Variants of a minibinder against a glutaredoxin family protein

The target is a glutaredoxin family protein from Bacteria candidate phyla, or possibly one domain of it: MSNSTPQIIVYSASWCAFCHAAKQYFDKLGVAYTERDVEQNPQYAEESVEKSGQMGIPVIDINGTVIVGFDRPKIDAALAAAKS

The starting minibinder is: SMSKITRAIAQAKYLREYGPDDPEFLAMLDQAIKVLEDFREEEPEEEQDKIADLFTRHIDMFMRYVLPQ

Computed backbone of the complex, before any changes:
């Protein structure tokens, strides 16, 4: 698959401040992502817990690298790895 | 008539120094301040207002429902 087009999933809810920050950051970078709303879809909440081992959001999956919270340094590293 | 985001940052910093001494709350405040300061520097006013409103509610909910009464 293309190393220049990362597969990004964001587990989020509309009330979640850090989730909004993460989405805005990806929007600013022009990077596409799939949003999975855990409030409206209980299966996405289960997926988020299964991937991250904890119940908090956001949970951000970049090409299989799971990042808990809006951790900008880890996100930047995962995006950089996807491009190389 | 301070901007929403400047007021939100000031309130979070006040709570960081003088508010409840709970490790999880303080860690959340540190993260919120960083995000808010980044938004004030990098984002247009509309996004600054949105994130400020979201964090104001987040902090209020944390204090009401997560911290001991």
């Amino acid at each position: 698959m293309s190393n220049s087009t990362p597969q990004i999933i964001v587990y989020s809810a509309s009330w979640c401040a850090f989730c909004h920050a993460a989405k805005q950051y990806f929007d600013k970078l022009g990077v596409a992502y799939t949003e999975r709303d855990v409030e409206q879809n209980p299966q996405y909440a289960e997926e988020s817990v299964e991937k991250s081992g904890q119940m908090g959001i956001p949970v951000i999956d970049i090409n299989g690298t799971v990042i808990v919270g809006f951790d900008r340094p880890k996100i930047d590293a995962a995006l950089a790895a996807a491009k190389s | 008539s301070m901007s929403k985001i400047t007021r939100a940052i000031a309130q979070a910093k006040y709570l960081r120094e003088y508010g409840p001494d709970d490790p999880e709350f303080l860690a959340m405040l540190d993260q919120a301040i960083k995000v808010l300061e980044d938004f004030r520097e990098e984002e247009p006013e509309e996004e600054q207002d949105k994130i400020a409103d979201l964090f104001t509610r987040h902090i209020d909910m944390f204090m009401r429902y997560v911290l001991p009464q």

Nothing here was measured; the structures and the effects on binding are all predictions.

The first variant, F55M, is predicted to bind much more tightly than the starting design. In the binder's third helix, Phe55 lies against target Ala17 and Phe18. Methionine keeps both partners, and binder His58 now reaches target Phe18 too. The flexible side chain probably fits where the rigid ring held its neighbours off the surface. This variant becomes the parent.

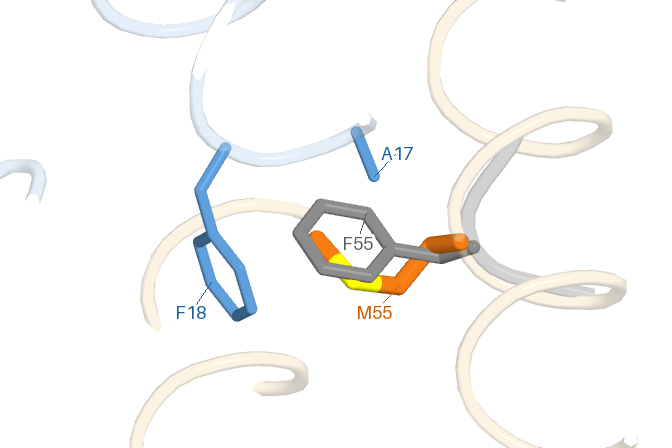
F55M beside target Ala17 and Phe18, with the old side chain gray, the new one orange and target residues blue. The close-ups each come from a single predicted structure, whose polar contacts are dashed; the text counts only contacts that most of the models share.

E46K + K50E + L54A, all in helix 3, comes out ahead in the prediction. Position 46 has no lasting contact either way, while Glu50 only grazes target His20, on which Lys50 rested. Leu54 covered target Trp15, Ala17 and His20; alanine keeps just Ala17. Among other shifts, binder His58 gains target Trp15 and binder Glu47 loses its hydrogen bond to target His20. This comparison cannot divide the credit, and all three mutations pass into the parent.

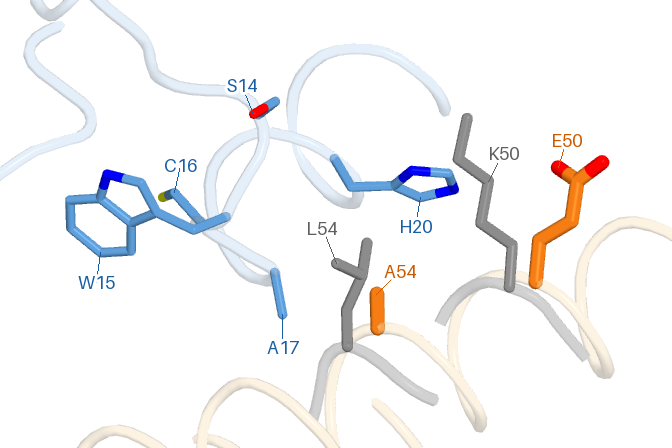
L54A and K50E with target Trp15, Ala17 and His20.

Putting the leucine back alone, A54L, is predicted to weaken binding. It regains target His20, but binder Glu43, Ile51 and His58 lose packing against target Lys28, Ala21 and Cys16, respectively. Alanine therefore contributes in its own right, perhaps because a small residue lets the helix sit better. The parent keeps Ala54.

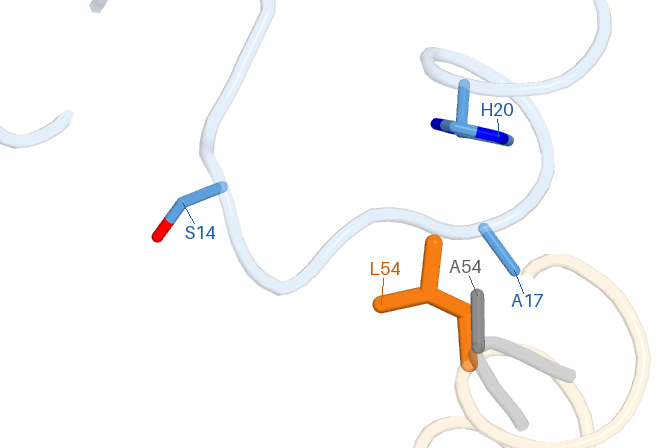
A54L with target Ser14, Ala17 and His20.

Q31R + E50K + A54L is predicted to bind more weakly than the parent and is set aside. In helix 2, Arg31 touches target Phe18 as glutamine did. Lys50 returns to target His20, and Leu54 spreads over target Trp15, Ala17 and His20, while binder Met28, Glu43 and Ile51 each give up some packing. Leu54 could account for the setback, so little can be concluded about the other mutations.

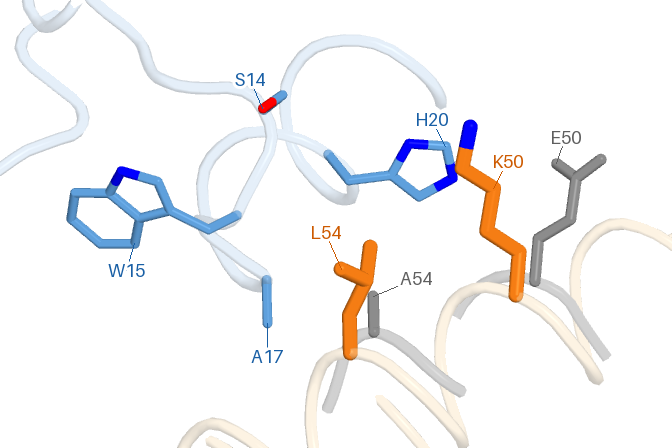
A54L and E50K near target Trp15, Ala17 and His20.

With A32F, the design falls far behind in the prediction. Ala32, in helix 2, sits directly against target Phe18, and the phenylalanine variant cannot be placed reliably on the target. The likeliest reading is that there is no room for a second ring. Alanine stays.

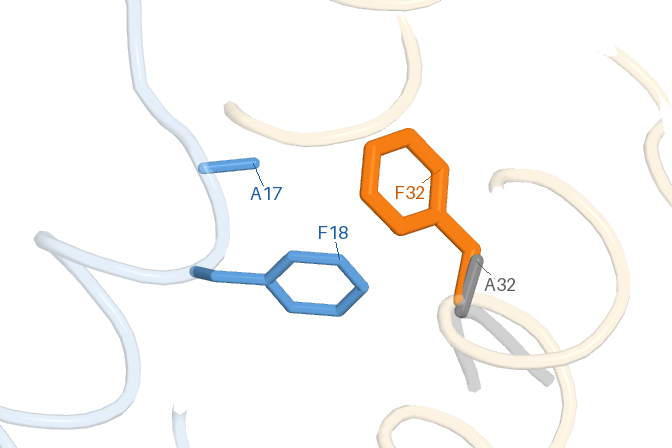
A32F with target Ala17 and Phe18.

E43P, in the loop between helices 2 and 3, is predicted to diminish binding sharply. Glu43 hydrogen-bonds to target Gln24 and lies along target Lys28, forming a salt bridge with it. Proline makes no steady contact, and farther away binder His58 and Met61 lose target Cys16 and Trp15, respectively. Its constrained backbone may also disturb how the helices are presented. The mutation is dropped.

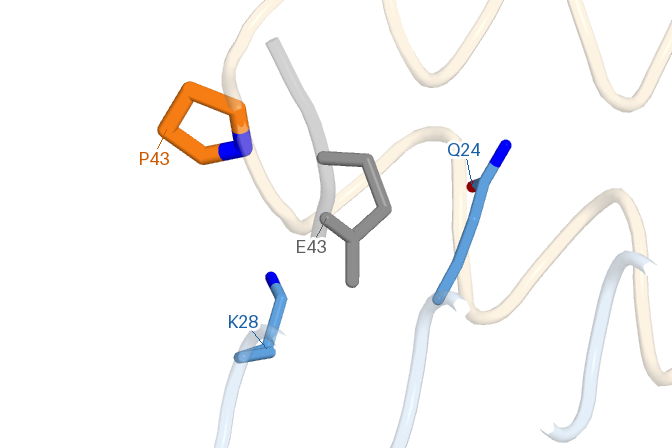
E43P with target Gln24 and Lys28.

The helix 3 variant H58Q is predicted to bind much more weakly. His58 nestles against target Trp15, Cys16, Ala17 and Phe18, where a loop runs into a helix, and hydrogen-bonds to the Ala17 backbone. Glutamine preserves that bond but no longer packs against Trp15 or Cys16. The hydrogen bond alone seems insufficient without the flat ring, and the parent retains histidine.

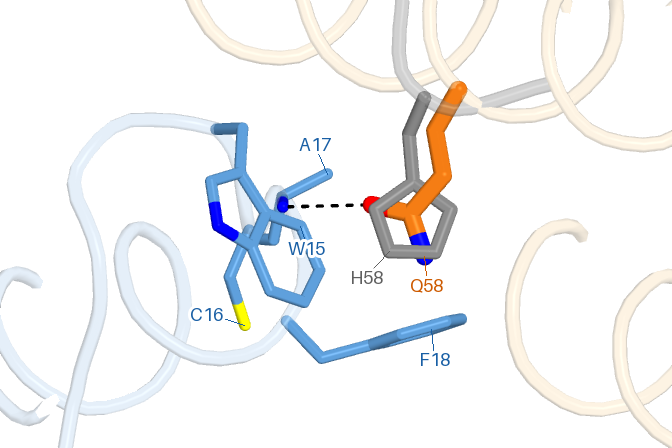
H58Q with target Trp15, Cys16, Ala17 and Phe18.

Back in the loop, E43Q comes out behind in the prediction and is not kept. Glutamine still leans on target Lys28, but forms neither the salt bridge nor the hydrogen bond to target Gln24. Binder Glu42 also loses its bridge to Lys28, although binder Glu50 picks up a bond to Gln24. The amide plausibly surrenders the charge attraction while offering no better packing in exchange.

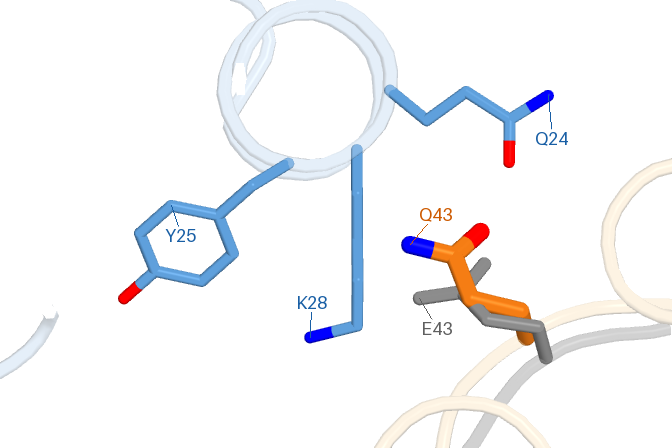
E43Q with target Gln24, Tyr25 and Lys28.

I51F is predicted to weaken binding greatly. From helix 3, Ile51 meets target His20 and Ala21, and phenylalanine adds target Ala17. However, binder Asp38 loses its salt bridge to target Arg72, and binder Ala54 and His58 come away from target Ala17 and Cys16, respectively. The ring may act as a wedge, gaining contact locally at the expense of the wider interface. Isoleucine remains.

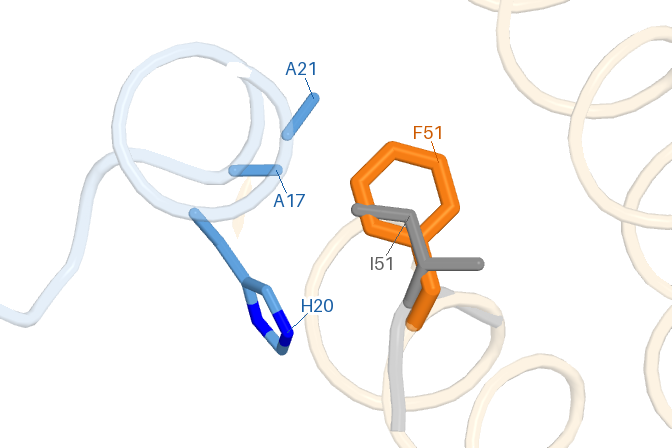
I51F with target Ala17, His20 and Ala21.

Reversing a charge in helix 3 with E47K leaves the variant far behind in the prediction. Both side chains rest against target Gln24, so the contacts do not explain the result. Less favourable electrostatics, with the target or within the binder, is one possibility. The parent keeps Glu47.

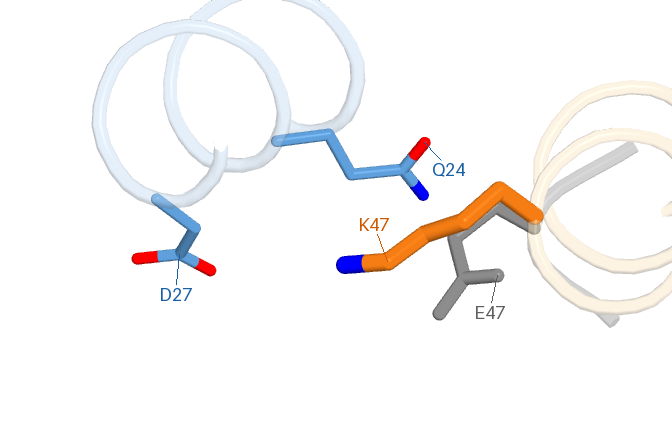
E47K with target Gln24 and Asp27.

E43L is predicted to strengthen binding. Leucine cannot make the glutamate's hydrogen bond or salt bridge, but it packs against both target Gln24 and Lys28. Binder Glu50 now hydrogen-bonds to Gln24, binder Glu47 gains a backbone hydrogen bond with it, and binder Phe39 trades Gln24 for target Phe70. Glutamine and lysine have hydrocarbon stems beneath their polar tips, and covering these seems to repay the lost charge in a way that Gln43 and Pro43 could not. Leu43 joins the parent.

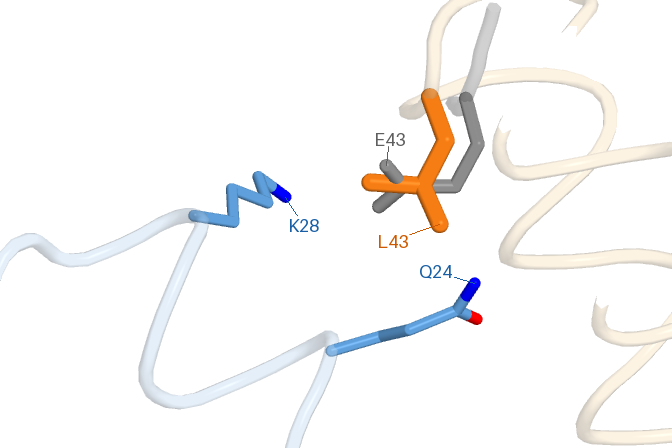
E43L with target Gln24 and Lys28.

F39Y, in helix 2, leaves predicted binding about the same. Tyrosine keeps the ring's contacts with target Ala21 and Phe70, touches target Gln24 and hydrogen-bonds to the Ala21 backbone. Meanwhile binder Glu50 loses its bond to Gln24, so gain and loss may cancel. Phe39 is retained.

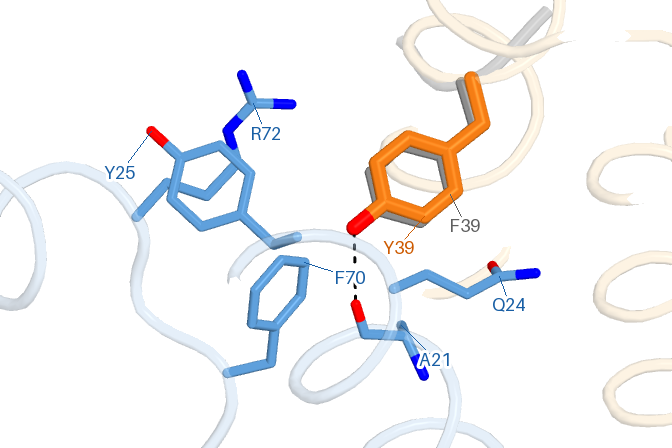
F39Y with target Ala21, Gln24 and Phe70.

A32L + E50K + H58F is predicted to bind far more weakly, yields no trustworthy bound structure and is discarded. In the parent, Ala32 just brushes target Phe18, Glu50 bonds to target Gln24, and His58 bonds to the backbone of target Trp15 and Ala17. Crowding at 32 and a ring without hydrogen-bonding atoms at 58 are both plausible causes, but no mutation can be singled out.

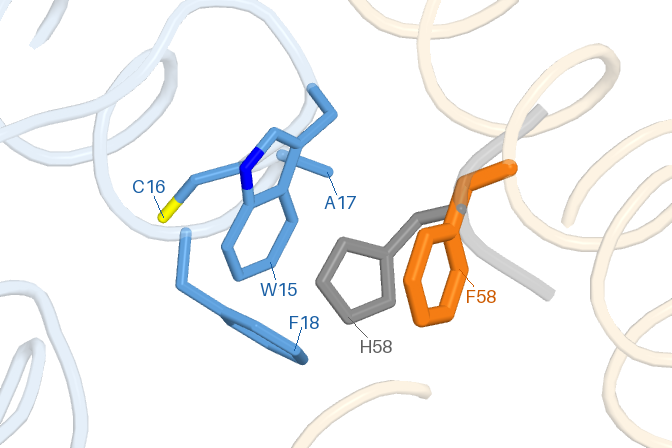
H58F laid onto the parent's pose, with target Trp15, Cys16, Ala17 and Phe18.

E17K + Q31R + P44S comes out roughly level with the parent in the prediction. Binder positions 17, in helix 1, and 44, in the loop, have no persistent target partner before or after, and Arg31 takes over the glutamine's packing against target Phe18. These sites appear tolerant, at least in this combination. None of the mutations is carried forward.

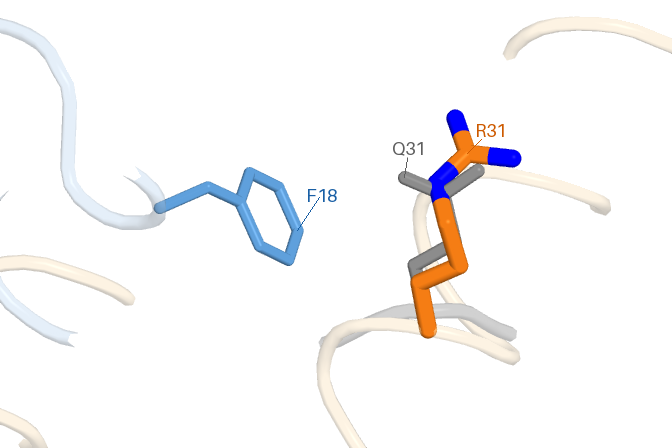
Q31R beside target Phe18.

V35I makes little difference to predicted binding. Val35, in helix 2, contacts target Phe18 and Phe70, and the longer isoleucine also reaches target Ala21. There seems to be room for the extra carbon but little reward for it, so valine stays.

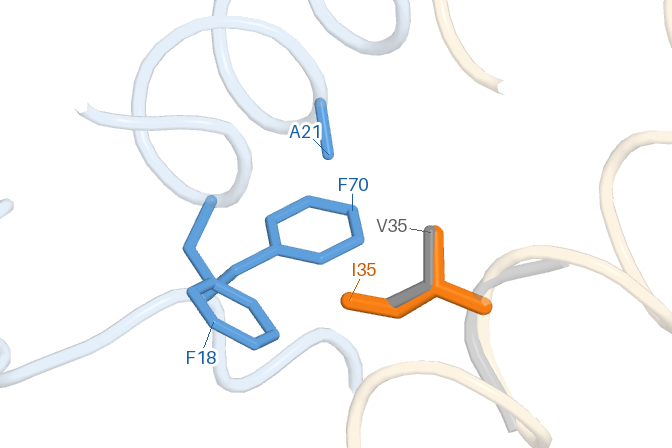
V35I with target Phe18, Ala21 and Phe70.

H58V is predicted to diminish binding severely, and no dependable placement on the target emerges. Valine is short and nonpolar, so it presumably can neither span target Trp15 through Phe18 nor replace the histidine's hydrogen bonds to that backbone. The parent is unchanged.

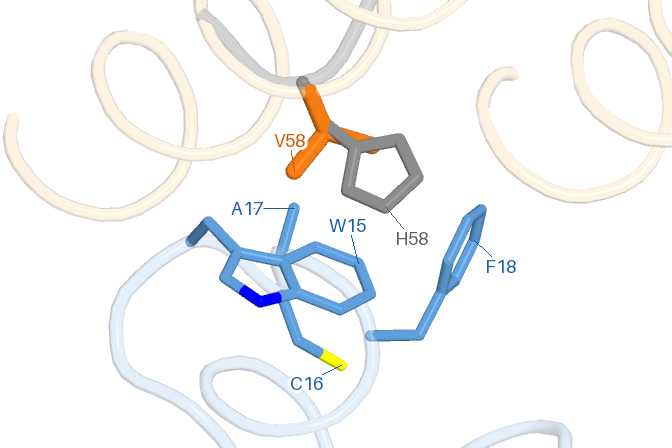
H58V superimposed on the parent's pose, with target Trp15, Cys16, Ala17 and Phe18.

M28V + E47S + H58L lands far behind in the prediction, with its binding mode uncertain, and is not adopted. In the parent, Met28 of helix 2 touches target Phe18, Glu47 has a backbone hydrogen bond with target Gln24, and His58 holds the target stretch from Trp15 to Phe18. Losing histidine would fit the other results at 58, though the shorter side chains at 28 and 47 may contribute.

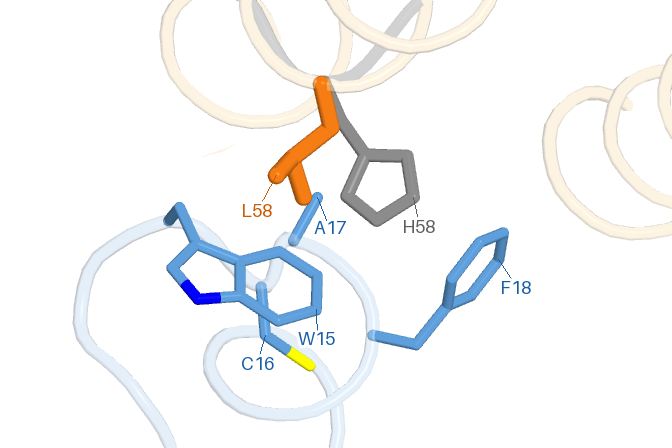
H58L laid onto the parent's pose, with target Trp15, Cys16, Ala17 and Phe18.

The best design overall carries E43L + E46K + K50E + L54A + F55M. It is predicted to bind much more tightly than the start, with a confidently modelled interface. Its sequence is: SMSKITRAIAQAKYLREYGPDDPEFLAMLDQAIKVLEDFREELPEKEQDEIADAMTRHIDMFMRYVLPQ

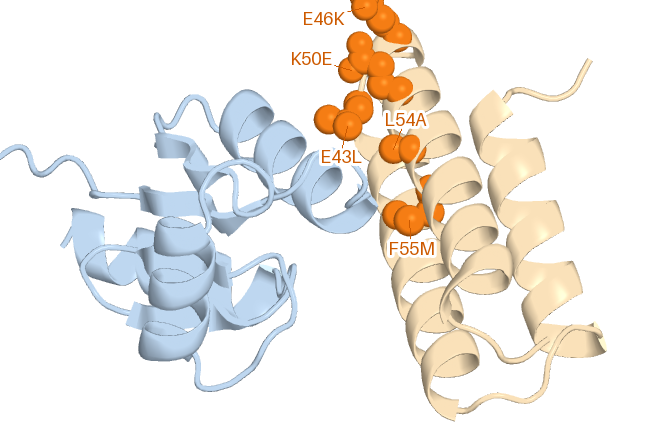
The whole final complex, with the target pale blue, the binder pale orange and side chains that differ from the start as orange spheres.

Against this target, the predictions favour a close fit around its Trp15 to Ala21 segment. Histidine at binder position 58 combines ring packing with hydrogen bonds to the target backbone, and every variant lacking it falls far behind. Around it, the preferred side chains are modest or flexible: methionine at 55, isoleucine at 51, and alanine at 54 and 32. Phenylalanine at 32, 51 or 55 and leucine at 54 are best avoided, even where they touch more of the target. The patch formed by target Phe18, Ala21 and Phe70 is more forgiving, accepting valine or isoleucine at binder position 35 and phenylalanine or tyrosine at 39.

At the polar end of the site, the predictions favour leucine at binder position 43 against target Gln24 and Lys28, with glutamate second and glutamine and especially proline disfavoured. Acidic residues surround that leucine in the best model: binder Asp38 and Glu42 pair with target Arg72, Glu42 also pairs with target Lys28, and binder Glu47 and Glu50 engage target Gln24. Of these acidic positions only 47 was changed on its own, and there the predictions argue strongly for glutamate over lysine.